The target is an HTH araC/xylS-type domain-containing protein from unclassified Luteitalea, possibly just one domain of it.

Target sequence: MEAAVRQAATFVEANAEQPMSVDDIASACGLHVRTLYRNFNSEFRLSPKRYLRRCRLDRIRADLLVARPGLTVTTVAIRHGVTHLGRFAREYAAAFGEPPSATLRRAREAIGAPGAALAPTLPSGQ

Starting minibinder sequence: MSAREIGEIYATRFLRVLLNADDGDDDDDDDSPASRAFRRFMAEMPPEARDFFYEYLNALLRAQ

Structure prediction before any mutation:
């Protein structure tokens, strides 16, 4: 029981950026879906899909904090497997206390600050 | 057809799916039209086209 749940969690984490159904998770660990839900909730206090979505939220936040020029929140979310953008925005705000656009804006402002601009750049004249 | 051209075609198709998506309260993303299209496009697209897909989708979204 515990080993199968850990196998399911490992599968979710390893494949978080790919499309994934509950059936995919159940198949990966050899459990019926009903058993997967029960065991996953007992171990993690989350449904399998909520666990997956939390993995994605954490990865999206990390990516937004890098603040690459031209990056959009929507493209970052999709790159990490999110296709329900309204729910993503609500869950992100609940998890981190701000919308994802604010995370990106704040990260860009920190990079544009005078202290942040001291990072080395490759001189053009070489 | 180059990997860039393939990625751009799929990005254009996926943007249309996003623009037509309902903003429903479904707890399971894999049953939505957007989730099904994304799954299909990732399976169809050669791996070398994927970075071009995301790059072009990002550019299209910025132009919105």
């Amino acid at each position: 029981m515990e080993a199968a749940v850990r196998q399911a969690a490992t599968f979710v984490e390893a494949n978080a950026e790919q499309p994934m159904s509950v059936d995919d998770i159940a198949s990966a660990c050899g459990l019926h879906v009903r058993t997967l839900y029960r065991n996953f909730n007992s171990e993690f206090r989350l449904s399998p899909k909520r666990y997956l979505r939390r993995c994605r939220l954490d990865r999206i936040r990390a990516d937004l904090l890098v603040a690459r020029p031209g990056l959009t929140v929507t493209t970052v979310a999709i790159r990490h497997g999110v296709t329900h953008l309204g729910r993503f925005a609500r869950e992100y705000a609940a998890a981190f206390g701000e919308p994802p656009s604010a995370t990106l804006r704040r990260a860009r402002e920190a990079i544009g600050a005078p202290g942040a601009a001291l990072a080395p750049t490759l001189p053009s004249g070489q | 057809m180059s990997a860039r051209e393939i990625g751009e075609i799929y990005a254009t198709r996926f943007l249309r799916v996003l623009l037509n998506a309902d903003d429903g309260d479904d707890d399971d993303d894999d049953d939505s039209p957007a989730s099904r299209a994304f799954r299909r496009f990732m399976a169809e697209m050669p791996p070398e086209a994927r970075d071009f897909f995301y790059e072009y989708l990002n550019a299209l979204l910025r132009a919105q």

Every structure and binding outcome here comes from computation rather than experiment.

Problem: What is the verdict on N58→T in the starting binder, our first template: a help, a hindrance, or neither for predicted binding?

Solution: A major hindrance. N58, on helix 3, hydrogen-bonds to the target's G70 and T72 backbone and to the T72 and T75 side chains. The variant has no reliable bound model, probably because the shorter threonine cannot span this network.

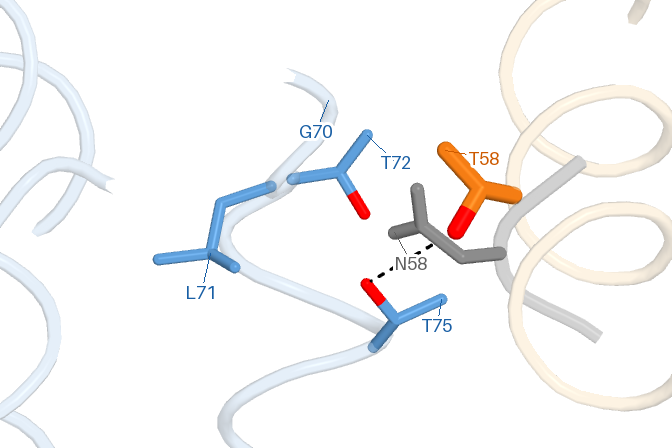
N58→T beside target G70, L71, T72 and T75, with the old side chain gray, the new one orange and target residues blue. Throughout, dashed lines are the polar contacts of just the one model drawn; the text counts only contacts that most of the models share.

Problem: Does the R62→Y variant gain or lose predicted affinity compared with the template?

Solution: It loses a great deal. R62, near the end of helix 3, lies against target G70 and T72 and hydrogen-bonds to the G70 backbone. Tyrosine leaves the placement uncertain; its rigid ring may not follow this loop as arginine can.

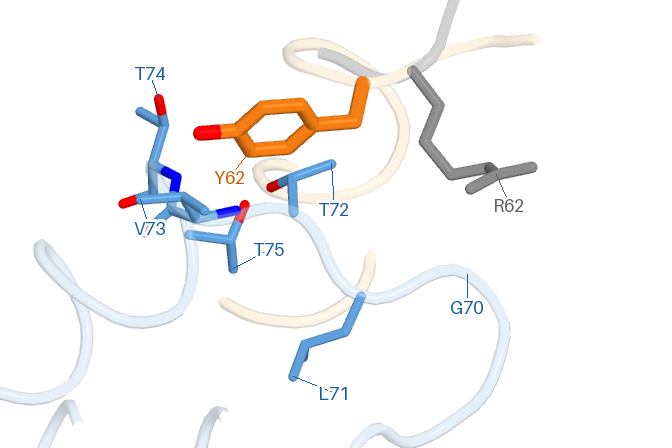
R62→Y, overlaid on the earlier pose, with target residues G70 through T75.

Problem: Would the binder be expected to bind better or worse after S35→A?

Solution: Better, and this becomes the template. Serine and alanine alike only graze target T83 from helix 2, so the direct contact explains little, though alanine may steady the helix. Elsewhere, binder D30 gains contact with target M20 and a salt bridge to R56, and binder N58 meets target L71.

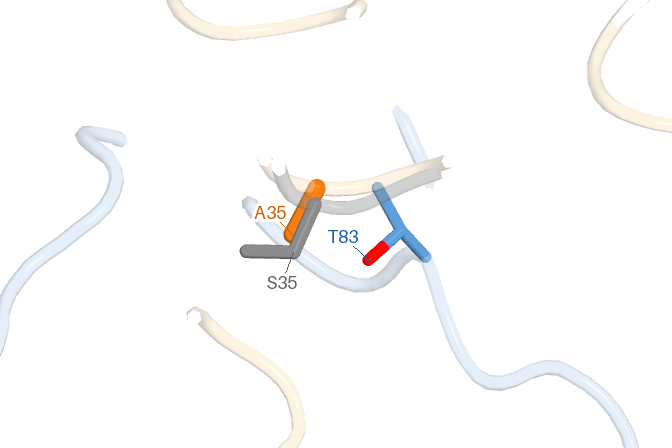
S35→A next to target T83.

Problem: Say we engineer Y54→N into the binder. Gain, loss, or no real change in predicted binding?

Solution: A large loss. The Y54 ring on helix 3 rests against target I78 and R79. With asparagine, no dependable complex emerges, suggesting that a small amide cannot replace that broad surface.

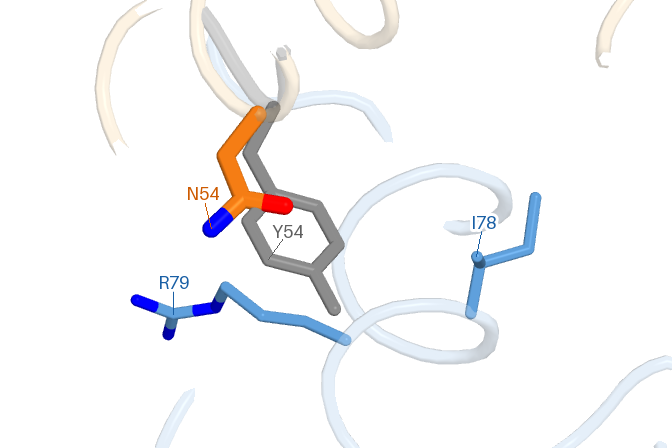
Y54→N, overlaid on the earlier pose, with target I78 and R79.

Problem: Where does the R62→A variant land in predicted binding relative to the template?

Solution: Far below it. Binder R62 covers target G70 and T72 in this template, and the alanine variant cannot be placed with confidence. Since tyrosine also fares badly, arginine's combination of reach, flexibility and polarity seems to matter.

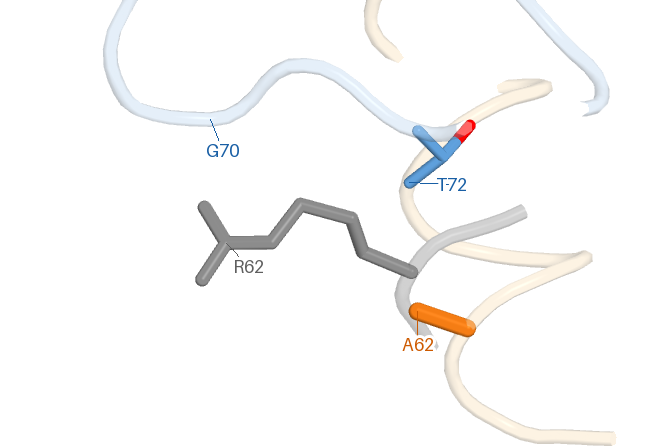
R62→A near target G70 and T72.

Problem: Is L57→G predicted to be a help, a hindrance, or neither?

Solution: A serious hindrance. L57 on helix 3 presses against target I78, and the variant has no trustworthy binding mode. Glycine removes the hydrophobic side chain and may also loosen the helix.

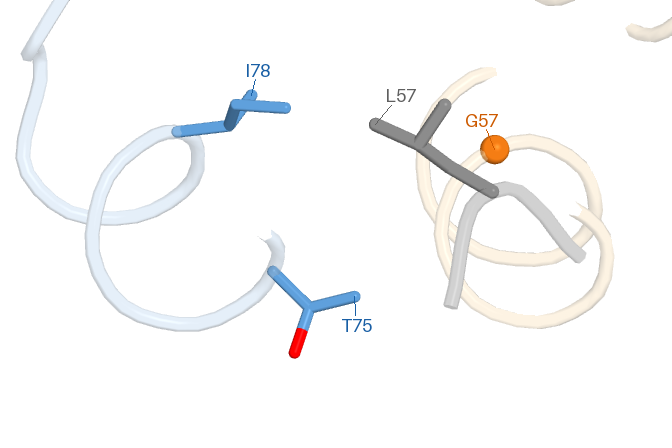
L57→G with target T75 and I78.

Problem: Explain whether the L18→W variant gains or loses computed affinity against the template.

Solution: It loses heavily. L18 reaches target I78 from helix 1, while the tryptophan variant finds no convincing position on the target. The large ring is hydrophobic but plausibly too bulky for the space.

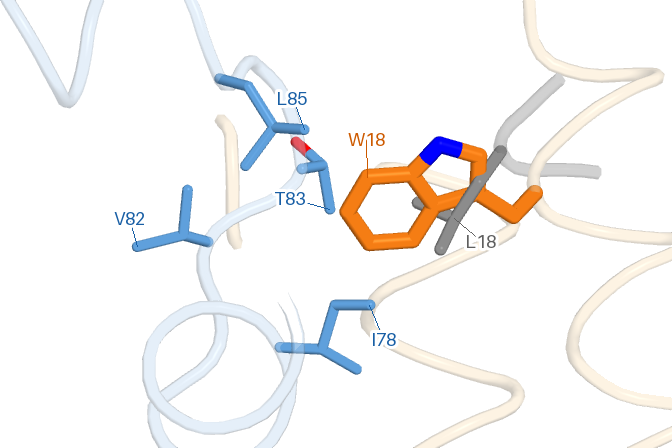
L18→W among target I78, V82, T83 and L85.

Problem: Should the binder bind better or worse after L57→R, according to the model?

Solution: Much worse. The model no longer settles on a complex once arginine replaces the leucine against target I78. Together with the glycine result, this suggests that binder position 57 needs a nonpolar side chain, which length alone cannot replace.

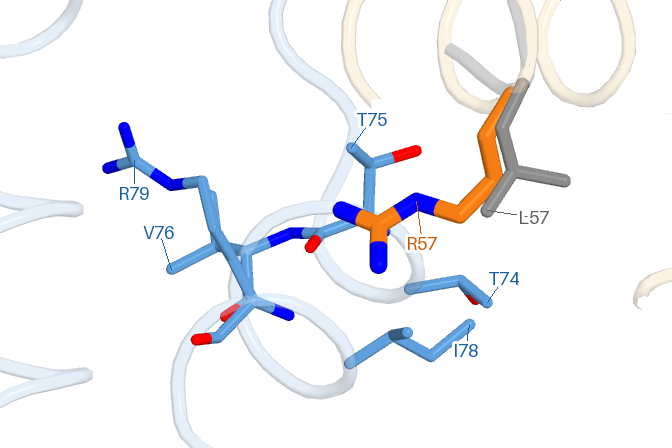
L57→R, overlaid on the earlier pose, with target T74, T75, V76, I78 and R79.

Problem: Suppose we introduce L61→I. Is a gain, a loss, or no real change expected?

Solution: A gain in predicted binding, and the mutation is kept. L61 on helix 3 touches target T74, whereas isoleucine touches T72 as well, perhaps because branching nearer the backbone fits these threonines better. The gain comes even though binder D30 lets go of target M20 and R56.

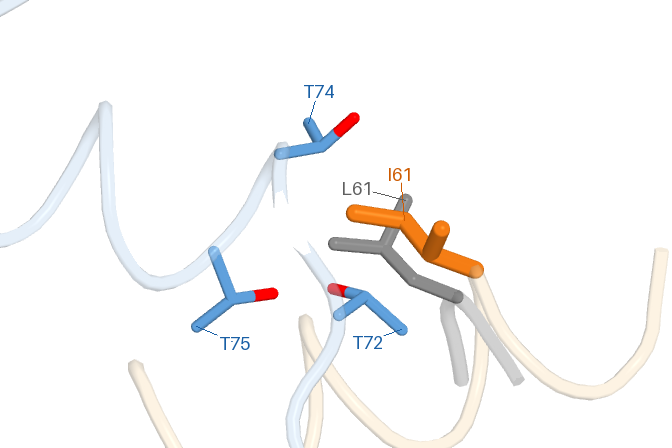
L61→I beside target T72, T74 and T75.

Problem: Where does the R39→I variant fall relative to the template in modelled binding?

Solution: Below it. Both side chains contact target P19 from helix 2, but in the variant the neighboring binder residue F38 loses its own contact with P19. The branched isoleucine may shift how this helix sits.

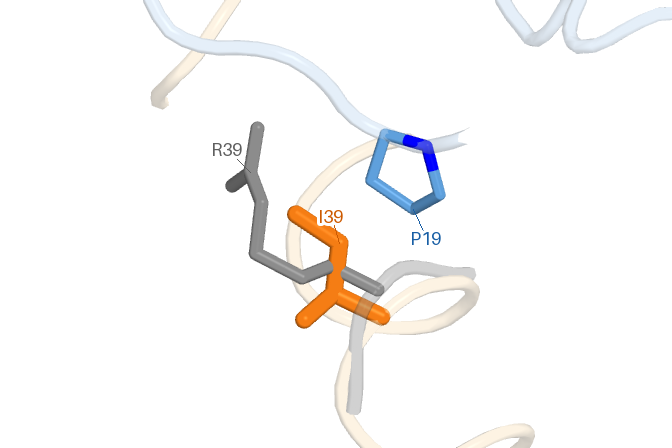
R39→I against target P19.

Problem: What is your verdict on Y54→Q: help, hindrance, or neither for predicted binding?

Solution: A severe hindrance. Replacing the ring that covers target I78 and R79 again leaves the complex unresolved. Glutamine is longer than asparagine yet also fares badly, so the aromatic surface is probably what counts.

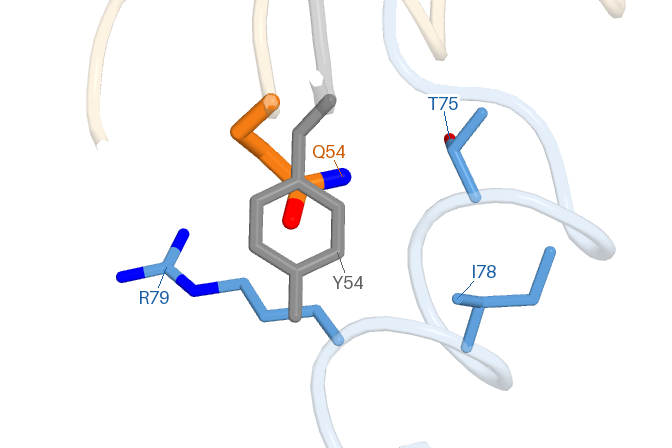
Y54→Q with target T75, I78 and R79.

Problem: Compared with the template, does the L18→E variant gain or lose predicted affinity?

Solution: It loses a lot. Glutamate replaces a nonpolar partner of target I78 with a charge, and no reliable pose results. Taken with tryptophan, this points to a need for a medium-sized hydrophobic residue at binder position 18.

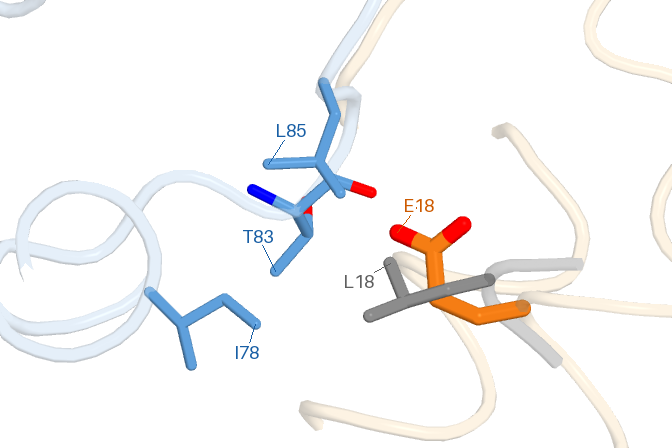
L18→E near target I78, T83 and L85.

Problem: Would you expect better or worse binding after N58→L?

Solution: Far worse, the model predicts. Binder N58 nestles against target L71, T72 and T75 while hydrogen-bonding to G70, T72 and T75. Leucine is similar in size but has no polar group, and the variant's placement is uncertain. With the threonine result, this implies that both the amide and its reach matter.

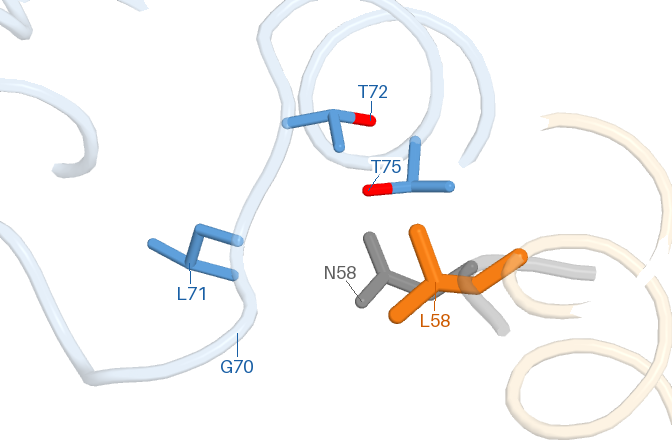
N58→L beside target G70, L71, T72 and T75.

Problem: Say we put I61→S into the binder. Gain, loss, or no real change in computed binding?

Solution: A steep loss. Serine keeps contact with target T72 but gives up T74, which both leucine and isoleucine reach, so nonpolar bulk seems necessary. Binder L18 picks up target T83, and binder D30 bonds to the target's M20 backbone and R56, without making up the difference.

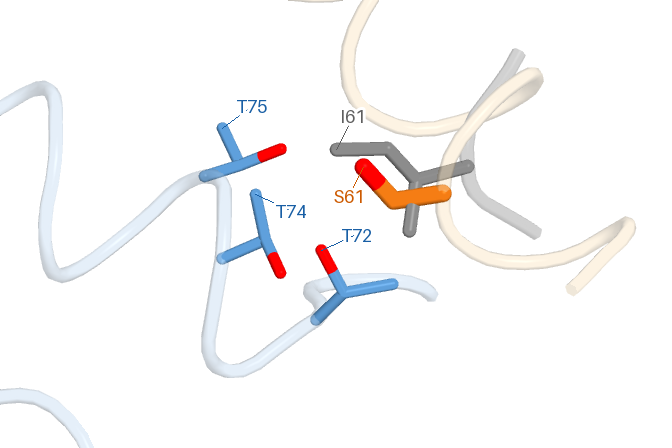
I61→S with target T72, T74 and T75.

Problem: Where is the F38→S variant predicted to land relative to the template?

Solution: Far beneath it. From helix 2, F38 spans target P19, I78 and T83. The serine variant yields no credible complex, presumably because a small polar group leaves that patch uncovered.

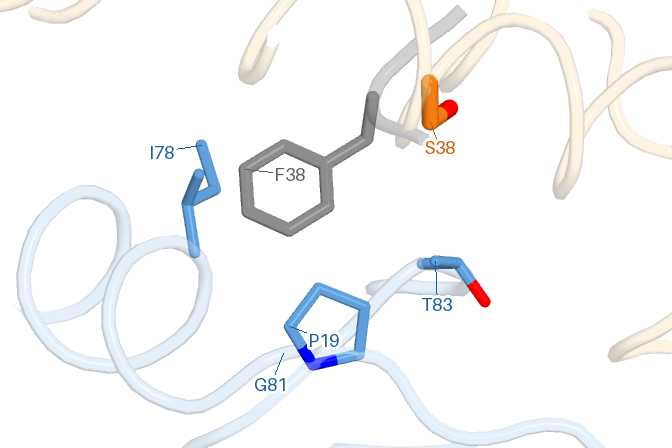
F38→S among target P19, I78, G81 and T83.

Problem: Could you give a verdict on A34→L: a help, a hindrance, or neither for predicted binding?

Solution: A help, and the variant becomes the template. A34, early in helix 2, only brushes target T83, while leucine packs against it and likely extends the nonpolar interface. Binder N58 loses its contact with target L71, but the balance is favorable.

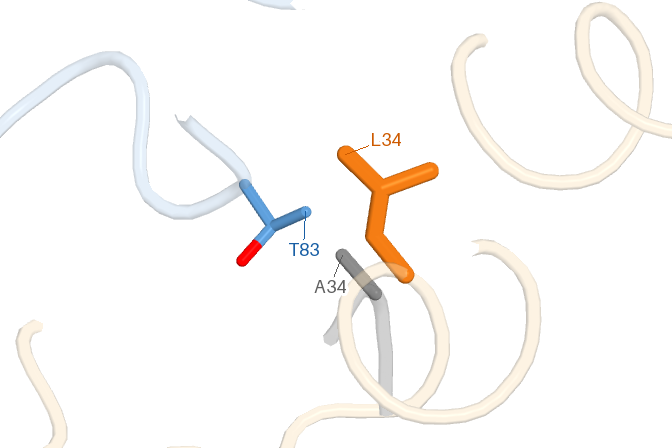
A34→L next to target T83.

Problem: Explain whether the F14→L variant gains or loses modelled affinity relative to the template.

Solution: It loses substantially. F14 on helix 1 sits against target I78, which leucine hardly reaches. Binder F38 also loses target P19 and T83, and binder Y54 loses target I78, so the ring may brace the whole cluster. New contacts from binder D30 to target P19, M20 and R56 do not compensate.

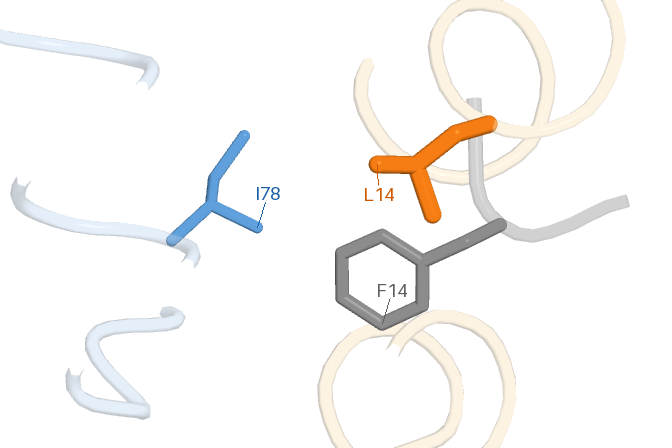
F14→L near target I78.

Problem: With L34 now in the template, would predicted binding be better or worse after F38→S?

Solution: Much worse again. Binder F38 here covers target P19, I78, G81 and T83, whereas serine makes no consistent contact. Binder L18 gains target I78, binder Y54 gains target T75, and binder S32 hydrogen-bonds to the target's T83 backbone, but these apparently cannot replace the ring.

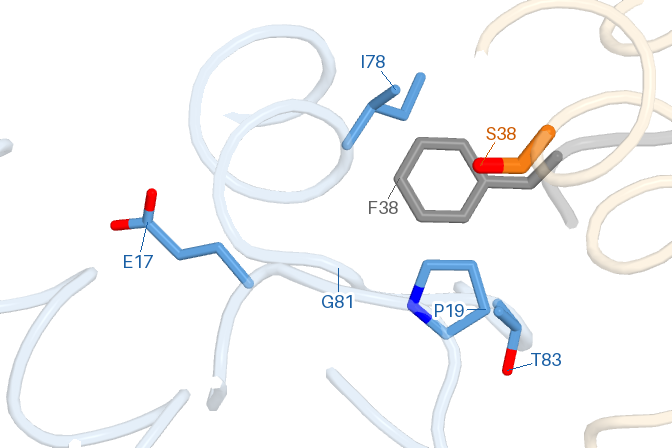
F38→S with target E17, P19, I78, G81 and T83.

The best design carries A34→L + S35→A + L61→I and is predicted to bind far better than the starting binder, with a confidently modelled interface.

Final sequence: MSAREIGEIYATRFLRVLLNADDGDDDDDDDSPLARAFRRFMAEMPPEARDFFYEYLNALIRAQ

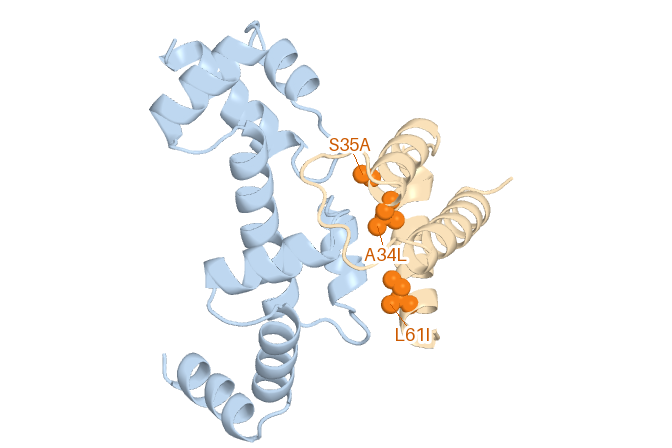
The final complex, with the target pale blue, the binder pale orange and the side chains that differ from the start as orange spheres.

The predictions favor a hydrophobic cluster around target I78: aromatic rings at binder positions 14, 38 and 54, and leucine at 57. Leucine is also preferred at 18, although it makes no steady target contact in the final model. Along the target's G70 to T75 stretch, they favor the binder's N58 amide for hydrogen bonding, a branched nonpolar I61, and a long, flexible R62. On helix 2, they prefer leucine at 34 to reach target T83, alanine at 35, and arginine over isoleucine at 39.

Binder D26, D30 and D51 form salt bridges with target R90, K49 and R79, respectively, but no variant tests them, and the D30 contacts come and go without tracking the outcome. The predictions argue against shrinking the aromatic residues, placing charge or excess bulk beside target I78, and giving up the hydrogen bonds of binder N58.